# An antibody Fv against a Ridgeia piscesae death domain-containing protein

The surface covered by this antibody consists of short helices and their connecting loops, with a few nonpolar side chains set among charged ones. It belongs to a death domain-containing protein from Ridgeia piscesae. All structures and binding outcomes here are computational predictions, not measured results.

Target sequence: MAHAKTPTRGAASCSDVSPAREMFDNTFLIKFAQRNCLPTEQFQLAALLNMSSSTIDDITRDSKDAVIATFKILEKWVQSRRRKTNVTAMFDELATACVTIKRSDLVDFVRCGE

Starting Fv: VH: EVQLVESGGGLVKPGGSLKLSCTASGFTFDDYHMSWVRQTPEKRLEWVAFIYPGGTIKYYPDTVKGRFTISRDNAENTLYLQMSSLKSEDTAIYYCARYSDYTFAYWGLGTTLTVSS VL: DIQMTQSPSSLSASLGGRVTITCKASQDIRRFLAWYQHKPGKGPRLLIHYASDLQPGIPSRFSGSGSGRDYSFSISNLEPEDVATYYCLQTLDGFSFGAGTKLELK

Co-folded model of the target and the binder:
Amino acid sequence: MAHAKTPTRGAASCSDVSPAREMFDNTFLIKFAQRNCLPTEQFQLAALLNMSSSTIDDITRDSKDAVIATFKILEKWVQSRRRKTNVTAMFDELATACVTIKRSDLVDFVRCGE
Amino acid sequence: EVQLVESGGGLVKPGGSLKLSCTASGFTFDDYHMSWVRQTPEKRLEWVAFIYPGGTIKYYPDTVKGRFTISRDNAENTLYLQMSSLKSEDTAIYYCARYSDYTFAYWGLGTTLTVSS
Amino acid sequence: DIQMTQSPSSLSASLGGRVTITCKASQDIRRFLAWYQHKPGKGPRLLIHYASDLQPGIPSRFSGSGSGRDYSFSISNLEPEDVATYYCLQTLDGFSFGAGTKLELK
Repeated sequence: MAHAKTPTRGAASCSDVSPAREMFDNTFLIKFAQRNCLPTEQFQLAALLNMSSSTIDDITRDSKDAVIATFKILEKWVQSRRRKTNVTAMFDELATACVTIKRSDLVDFVRCGE
Repeated sequence: EVQLVESGGGLVKPGGSLKLSCTASGFTFDDYHMSWVRQTPEKRLEWVAFIYPGGTIKYYPDTVKGRFTISRDNAENTLYLQMSSLKSEDTAIYYCARYSDYTFAYWGLGTTLTVSS
Repeated sequence: DIQMTQSPSSLSASLGGRVTITCKASQDIRRFLAWYQHKPGKGPRLLIHYASDLQPGIPSRFSGSGSGRDYSFSISNLEPEDVATYYCLQTLDGFSFGAGTKLELK
């Protein structure tokens, strides 16, 4: 896949990510996964979320569908953070990972839910 | 049953433009990443464009970047490839493909573009 | 950019026989490799994804294996319907096809 040079989306980004939002529910995780299905992007995201490549390999071997594989990667990440960090920090971690992989659309989704 | 039907191929002079269409049925179109892949006269397969379900994220190889635009109309279950500044090396059979199983799992029968003086 | 080197470019074998086709990637592709069968007038047909996973409806006489940079595809108990051109495709980073292998029966 040729790298797309995606400019950072504008300064008027949503800043009202709510901690009371039902955090990382299945609807959010599936919608995120629909936007991140390519192996390079999955591995980059998972590495930035501190997951081993053996875990990613197991999930991709066990999953027939790239969206489901990404969903399981995110689900594992959510489980790994349970009781160890707050919801706001998890949103920040995910958004920072999306910035690093230059996916401004995912940054917008994480911050605004759209 | 998954069906992908391409149309819009034809004969075009170098420098010309043409838009290909692909109508999808038998699956929820807006859930899937889609792609265009071409077969050259030398029987090589070459990927030419990739688009996400939302329609805003798109990828192209350097060979067509700036000349080709992939797009989709999810309400009409239709994938498009707008081609401009066509060259003789763009002559090929163009296939519409659905991305699943980390590859292109379903393909149409193709539509032929010939770029010739 | 990941290059795929597919060999041989053509081969000929007898009914009931076995053939093996290889693809070598220019770098580790982590098993993100698919095998396709292509016949004139039809779209390519996906046989195997993730190096070794057979698609639903594909006969078990088709198989794939490999890891890292080195991948193999085999057809056992060759049948007349197997006359086709076969391609590998890497999908780790971008999409790169091998040059193809034309299979003929003696």

Numbering runs sequentially along each chain. Every variant is built from and compared with the incumbent, the best design so far.

## The light-chain CDR3 loop beside P39 and T40

The first variant substitutes T to K at light-chain position 91, where threonine grazes target P39. The modelled interface deteriorates, and no reliable pose emerges. A long, charged side chain may be hard to accommodate here.

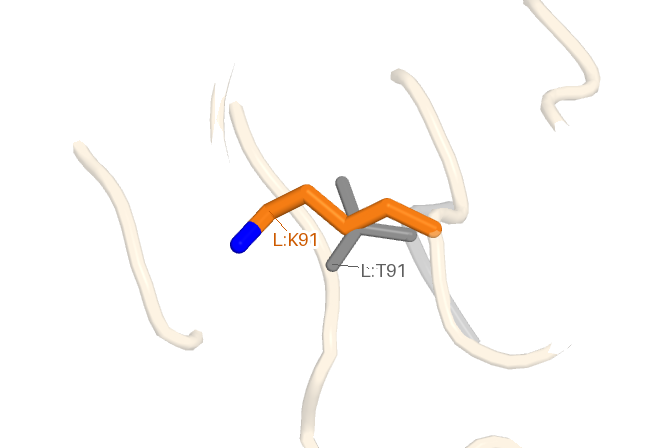
Light-chain T to K at position 91, old side chain gray and new orange, with no target residue (otherwise blue) near enough to draw. Only one of the repeated predictions is pictured each time, with dashes for its possible hydrogen bonds; the discussion ignores those that don't recur across predictions.

Nearby, light-chain D93 brushes target T40. With D to I at position 93, the Fv is predicted to bind more weakly. Its placement is uncertain, but a polar group may suit the threonine better than a branched hydrocarbon.

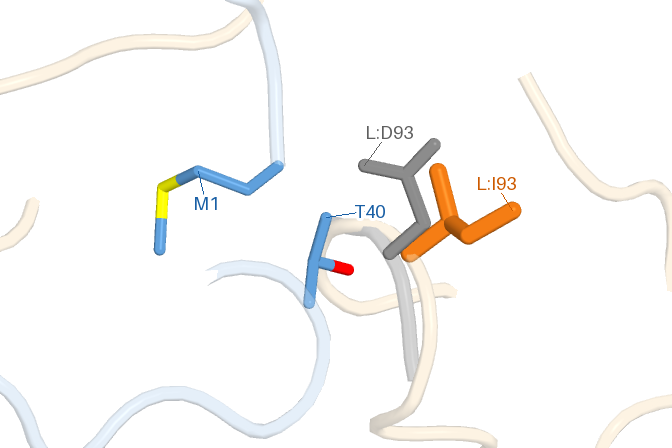
Light-chain D to I at position 93, with target M1 and T40.

## The aromatic residues around L38 and P39

The next variant combines heavy-chain Y to L at position 99 and Y to A at 102 with light-chain Y to W at 50 and D to E at 93. Y99 rests on target L38, Y102 contacts P39, Q42 and A66 and hydrogen-bonds to Q42, Y50 meets R61, and D93 grazes T40. Predicted affinity decreases. The pose is unresolved; losing two aromatic rings is a plausible cause, though no substitution is isolated.

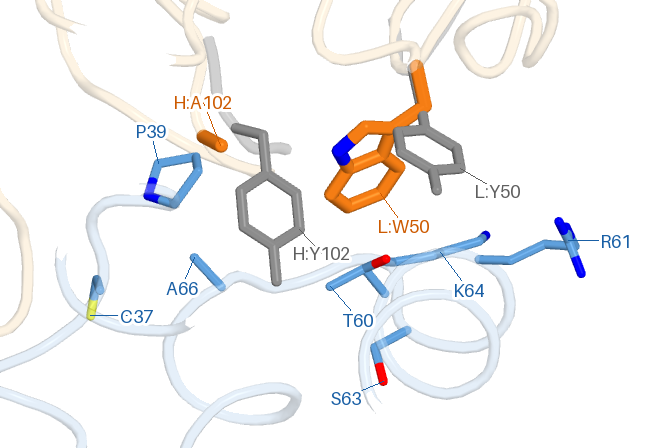
Heavy-chain Y to A at position 102 and light-chain Y to W at 50, with target P39, R61 and A66.

Another takes heavy-chain Y to I at position 52, D to G at 101 and Y to E at 102, plus light-chain R to K at 30. Besides Y102's contacts, this involves Y52's packing on target R35, L38 and R103 and hydrogen bond to E41, D101's slight contact with K64 and D65, and R30's packing on F43 and salt bridge to D57. The variant is expected to be a weaker binder and has no dependable pose. Several interactions may be disturbed at once.

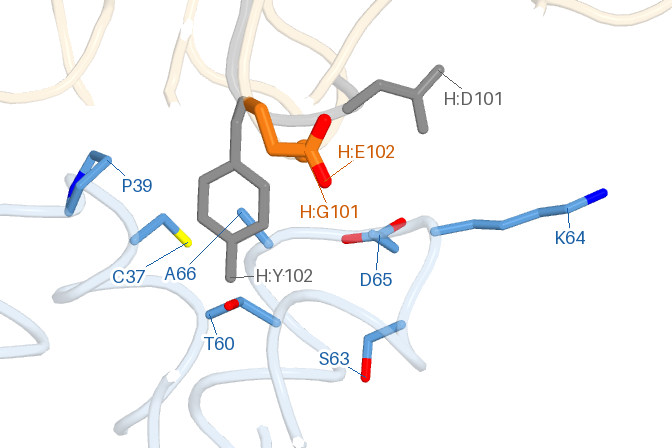
Heavy-chain Y to E at position 102 and D to G at 101, with target P39, K64, D65 and A66.

Heavy-chain Y59 and Y99 both lie against target L38, and Y59 hydrogen-bonds to E41. Substituting Y to L at position 59 and Y to I at 99 makes the modelled interface deteriorate. No trustworthy pose results, but aliphatic side chains cannot supply that hydrogen bond and may cover L38 less well.

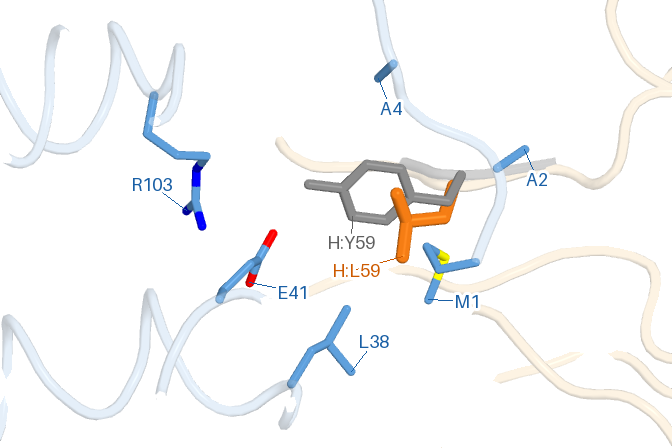
Heavy-chain Y to L at position 59, with target L38, E41 and R103.

Heavy-chain F to K at position 50 and Y to F at 99 likewise alter two rings touching target L38. This pair is predicted to bind more weakly, with no settled placement. A charge beside leucine could be costly, although its effect cannot be separated from the lost hydroxyl.

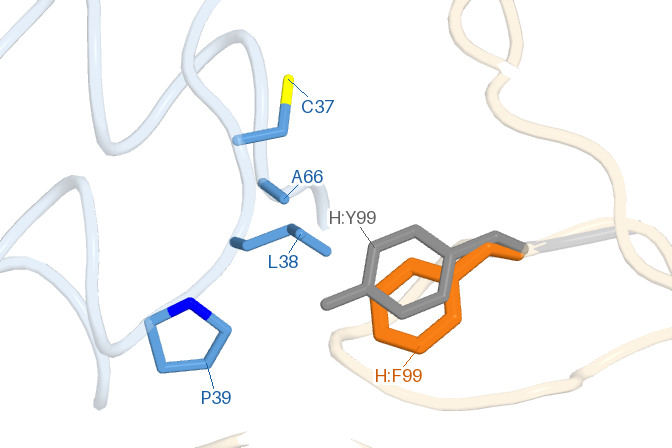
Heavy-chain Y to F at position 99, with target C37, L38 and P39.

## The F43 patch and the edge near R103

Light-chain L92 touches target F43 and hydrogen-bonds through its backbone to T40. With L to F at position 92, predicted affinity increases, and the variant becomes the incumbent. Phenylalanine spreads over P39, T40 and F43, and this broader packing probably outweighs the lost hydrogen bonds to T40. Elsewhere, heavy-chain D31 gains a backbone hydrogen bond with target N36, while Y59 loses its bond to E41.

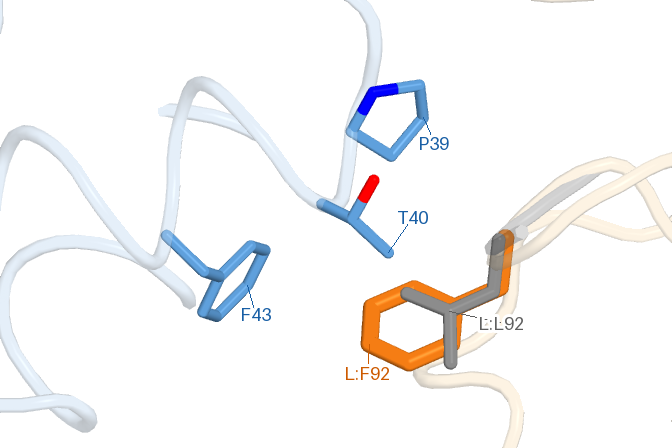
Light-chain L to F at position 92, with target P39, T40 and F43.

Heavy-chain I57 now lies against target R103, and D101 sits near the like-charged D65. Substituting I to W at position 57 and D to W at 101 leaves predicted affinity essentially unchanged, so the incumbent stays. W57 reaches A4, R103 and D105, and W101 meets K64. The pose shifts, however, and losses around heavy-chain D31 and Y52 may offset these gains.

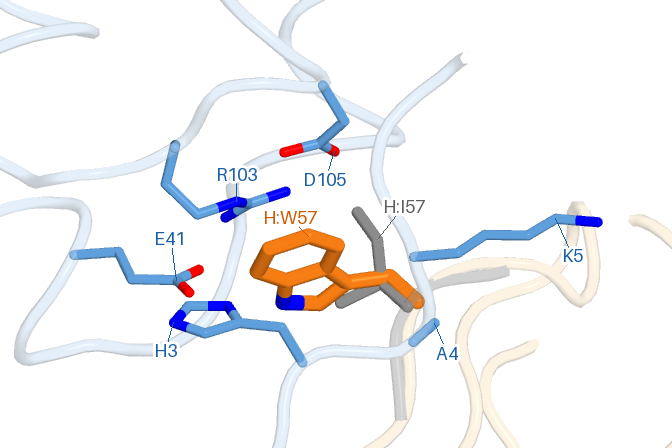
Heavy-chain I to W at position 57, with target A4, R103 and D105.

I to W at heavy-chain position 57 is next paired with F to H at 50, whose ring rests on target L38. The modelled interface improves, and both substitutions are kept. W57 packs on R103 and D105 and hydrogen-bonds to D105, an option isoleucine's side chain lacks. H50 only grazes L38, but heavy-chain H33 now packs there, perhaps compensating.

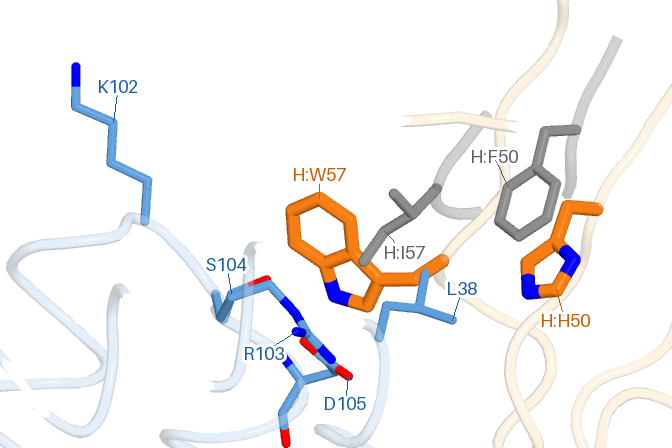
Heavy-chain I to W at position 57 and F to H at 50, with target L38, R103 and D105.

## The span from R35 to K64

Heavy-chain Y to D at position 52, Y to F at 99 and D to W at 101 come together with light-chain F to S at 92. In the incumbent, Y52 contacts target R35, L38, E41 and R103, Y99 covers C37 and L38, D101 remains near D65, and F92 covers P39, T40 and F43. The variant is expected to be a stronger binder and becomes the incumbent.

D52 merely brushes R35, F99 retains C37, W101 packs on K64, and S92 restores the backbone hydrogen bonds with T40. Heavy-chain H50 and W57 also reach C37. Relief of charge repulsion and better backbone pairing may repay the lost packing, but the credit is collective.

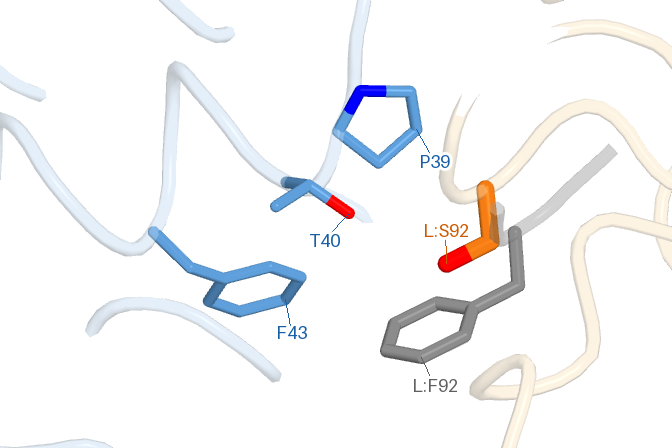
Light-chain F to S at position 92, with target P39, T40 and F43.

The following variant has heavy-chain D to E at position 52, Y to F at 59 and Y to L at 102, plus light-chain Y to S at 50. D52 grazes target R35, Y59 touches L38, Y102 spans P39, Q42 and K64 to A66, and Y50 meets R61 and K64. Predicted affinity decreases sharply. The pose is uncertain, but removing both rings around K64 could strip away considerable packing.

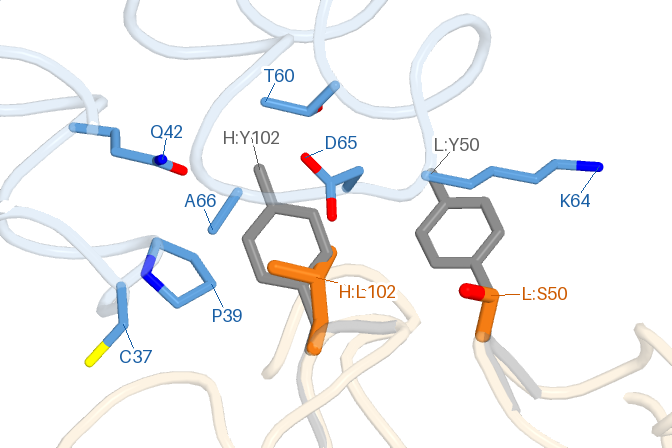
Heavy-chain Y to L at position 102 and light-chain Y to S at 50, with target P39, Q42 and K64.

## The rim of the interface

Heavy-chain T28 makes no lasting target contact. With T to D at position 28, the Fv is predicted to bind much more weakly. Aspartate makes none either, yet the pose shifts: heavy-chain W57 leaves target C37, and Y102 trades Q42 for T60. Local contacts do not explain this.

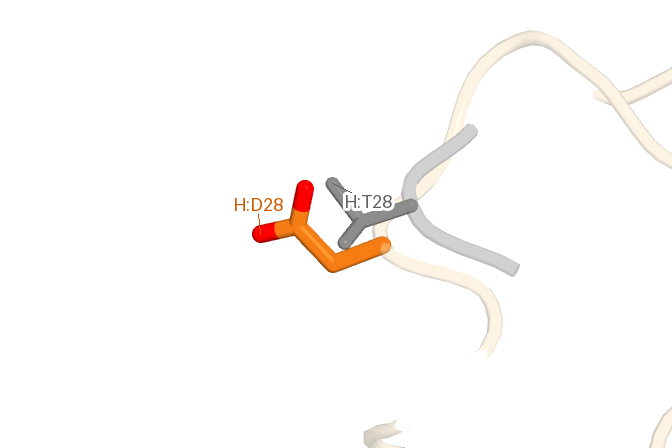
Heavy-chain T to D at position 28, with no target residue near enough to draw.

Heavy-chain G to L at position 55 and Y to F at 59 are combined with light-chain D to K at 53 and T to V at 91. G55 has no stable contact, Y59 touches target L38, D53 forms a salt bridge with K64, and T91 brushes L38 and P39. The modelled interface deteriorates severely, leaving no credible pose. Charge reversal opposite K64 is one likely contributor.

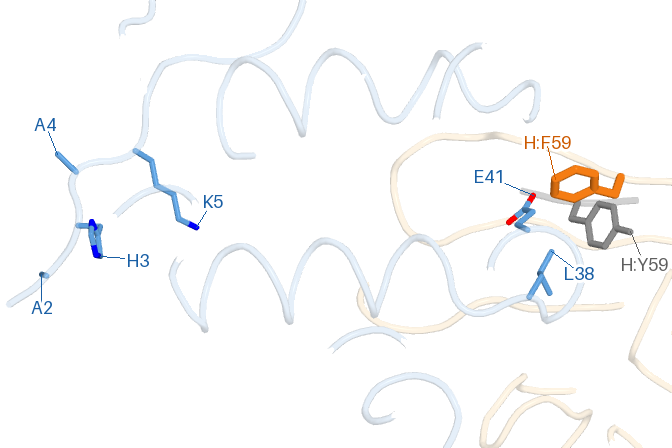
Heavy-chain Y to F at position 59, with target A4, L38 and E41.

Heavy-chain G54 also lacks a steady contact. G to T at position 54 yields what is expected to be a much weaker binder. Threonine skims target Q34 and R35, and the shifted pose takes heavy-chain W57 and F99 off C37. Replacing flexible glycine may reposition the loop, at a cost in this setting.

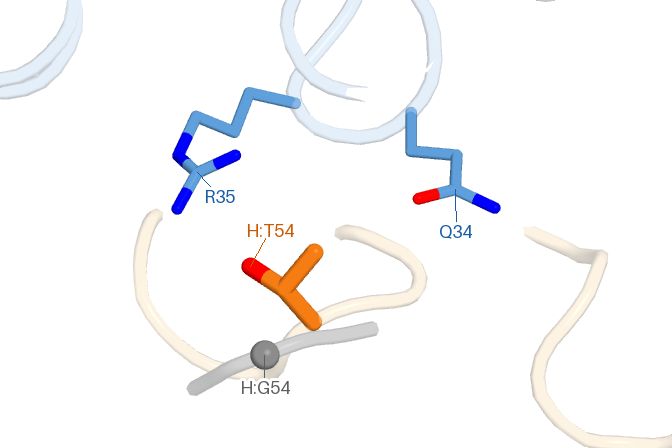
Heavy-chain G to T at position 54, with target Q34 and R35.

Joining heavy-chain T to D at position 28 with G to T at 54 alters both non-contacting residues. Predicted affinity decreases, though less than with either alone. D28 stays clear of the target, T54 grazes R35, and heavy-chain H50 and W57 lose C37 as the pose moves. The contacts do not reveal why the penalty is milder.

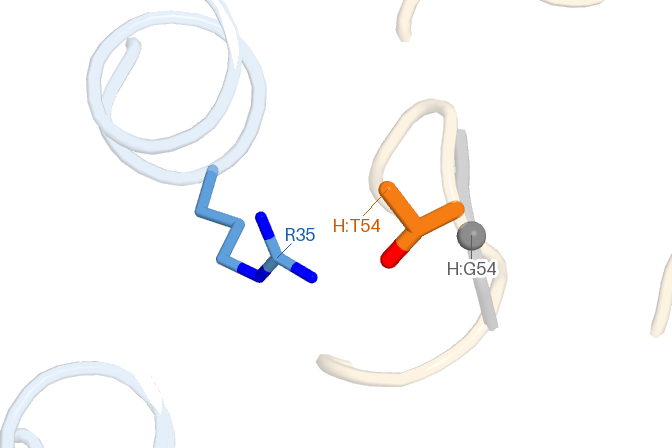
Heavy-chain G to T at position 54 in the double variant, with target R35.

Heavy-chain G to T at position 54 also appears alongside S to T at 100, F to L at 104 and light-chain H to D at framework position 49. Of the original residues, only H49 touches the target, lightly, at K64. The modelled interface improves greatly, and this variant becomes the incumbent.

In the shifted pose, T54 packs on R35, heavy-chain D31 meets Q34, and H33 trades N36 and C37 for L38 and a hydrogen bond to the R35 backbone. T100, L104 and D49 make no steady contact. Since T54 alone is unfavorable, its companions may adjust the loops so that it fits.

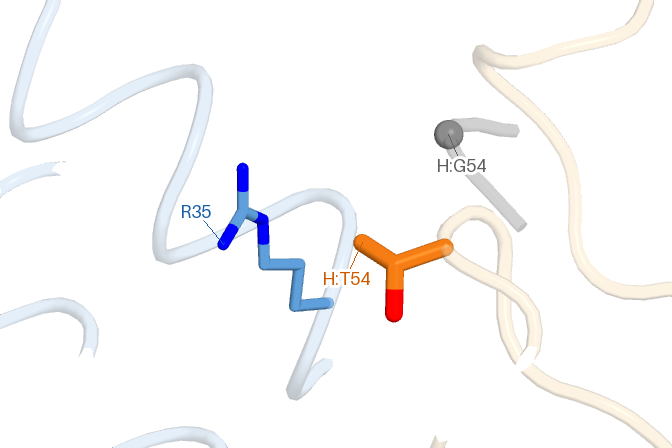
Heavy-chain G to T at position 54 in the four-substitution variant, with target R35.

## The interface as a whole

This incumbent is the best design overall, with a confidently modelled interface, and is predicted to bind far more tightly than the starting Fv.

Final Fv: VH: EVQLVESGGGLVKPGGSLKLSCTASGFTFDDYHMSWVRQTPEKRLEWVAHIDPTGTWKYYPDTVKGRFTISRDNAENTLYLQMSSLKSEDTAIYYCARFTWYTLAYWGLGTTLTVSS VL: DIQMTQSPSSLSASLGGRVTITCKASQDIRRFLAWYQHKPGKGPRLLIDYASDLQPGIPSRFSGSGSGRDYSFSISNLEPEDVATYYCLQTSDGFSFGAGTKLELK

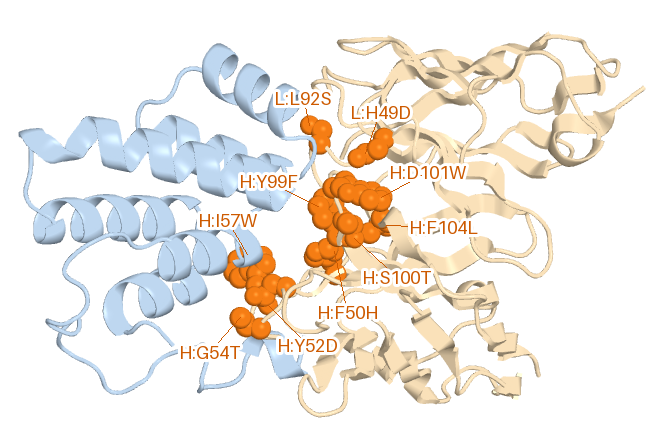
The final complex, target pale blue and binder pale orange, with side chains that differ from the start as orange spheres.

The predictions favor a cluster of rings around target L38, supplied by heavy-chain H33, H50, Y59 and F99. Large aromatics with hydrogen-bonding capacity suit the flanks: heavy-chain W57 at E41, K102 and R103, and W101 and Y102 along T60 and K64 to A66. Light-chain F32 and Y50 cover P39, T60 and R61.

Complementary charges complete the rim, with heavy-chain D31 opposite target K31, light-chain R30 opposite D57, and light-chain D53 opposite K64. T40 is served by the backbone of light-chain S92 and a polar D93, although phenylalanine at 92 also improves the modelled interface in an earlier setting.

The predictions disfavor lysine at light-chain 91, isoleucine at light-chain 93 and aspartate at heavy-chain 28. Less certainly, because the substitutions come in groups, they argue against losing heavy-chain Y59 or Y102 or reversing the charge of light-chain D53. Threonine at heavy-chain 54 is favored only together with the substitutions at heavy-chain 100 and 104 and light-chain 49.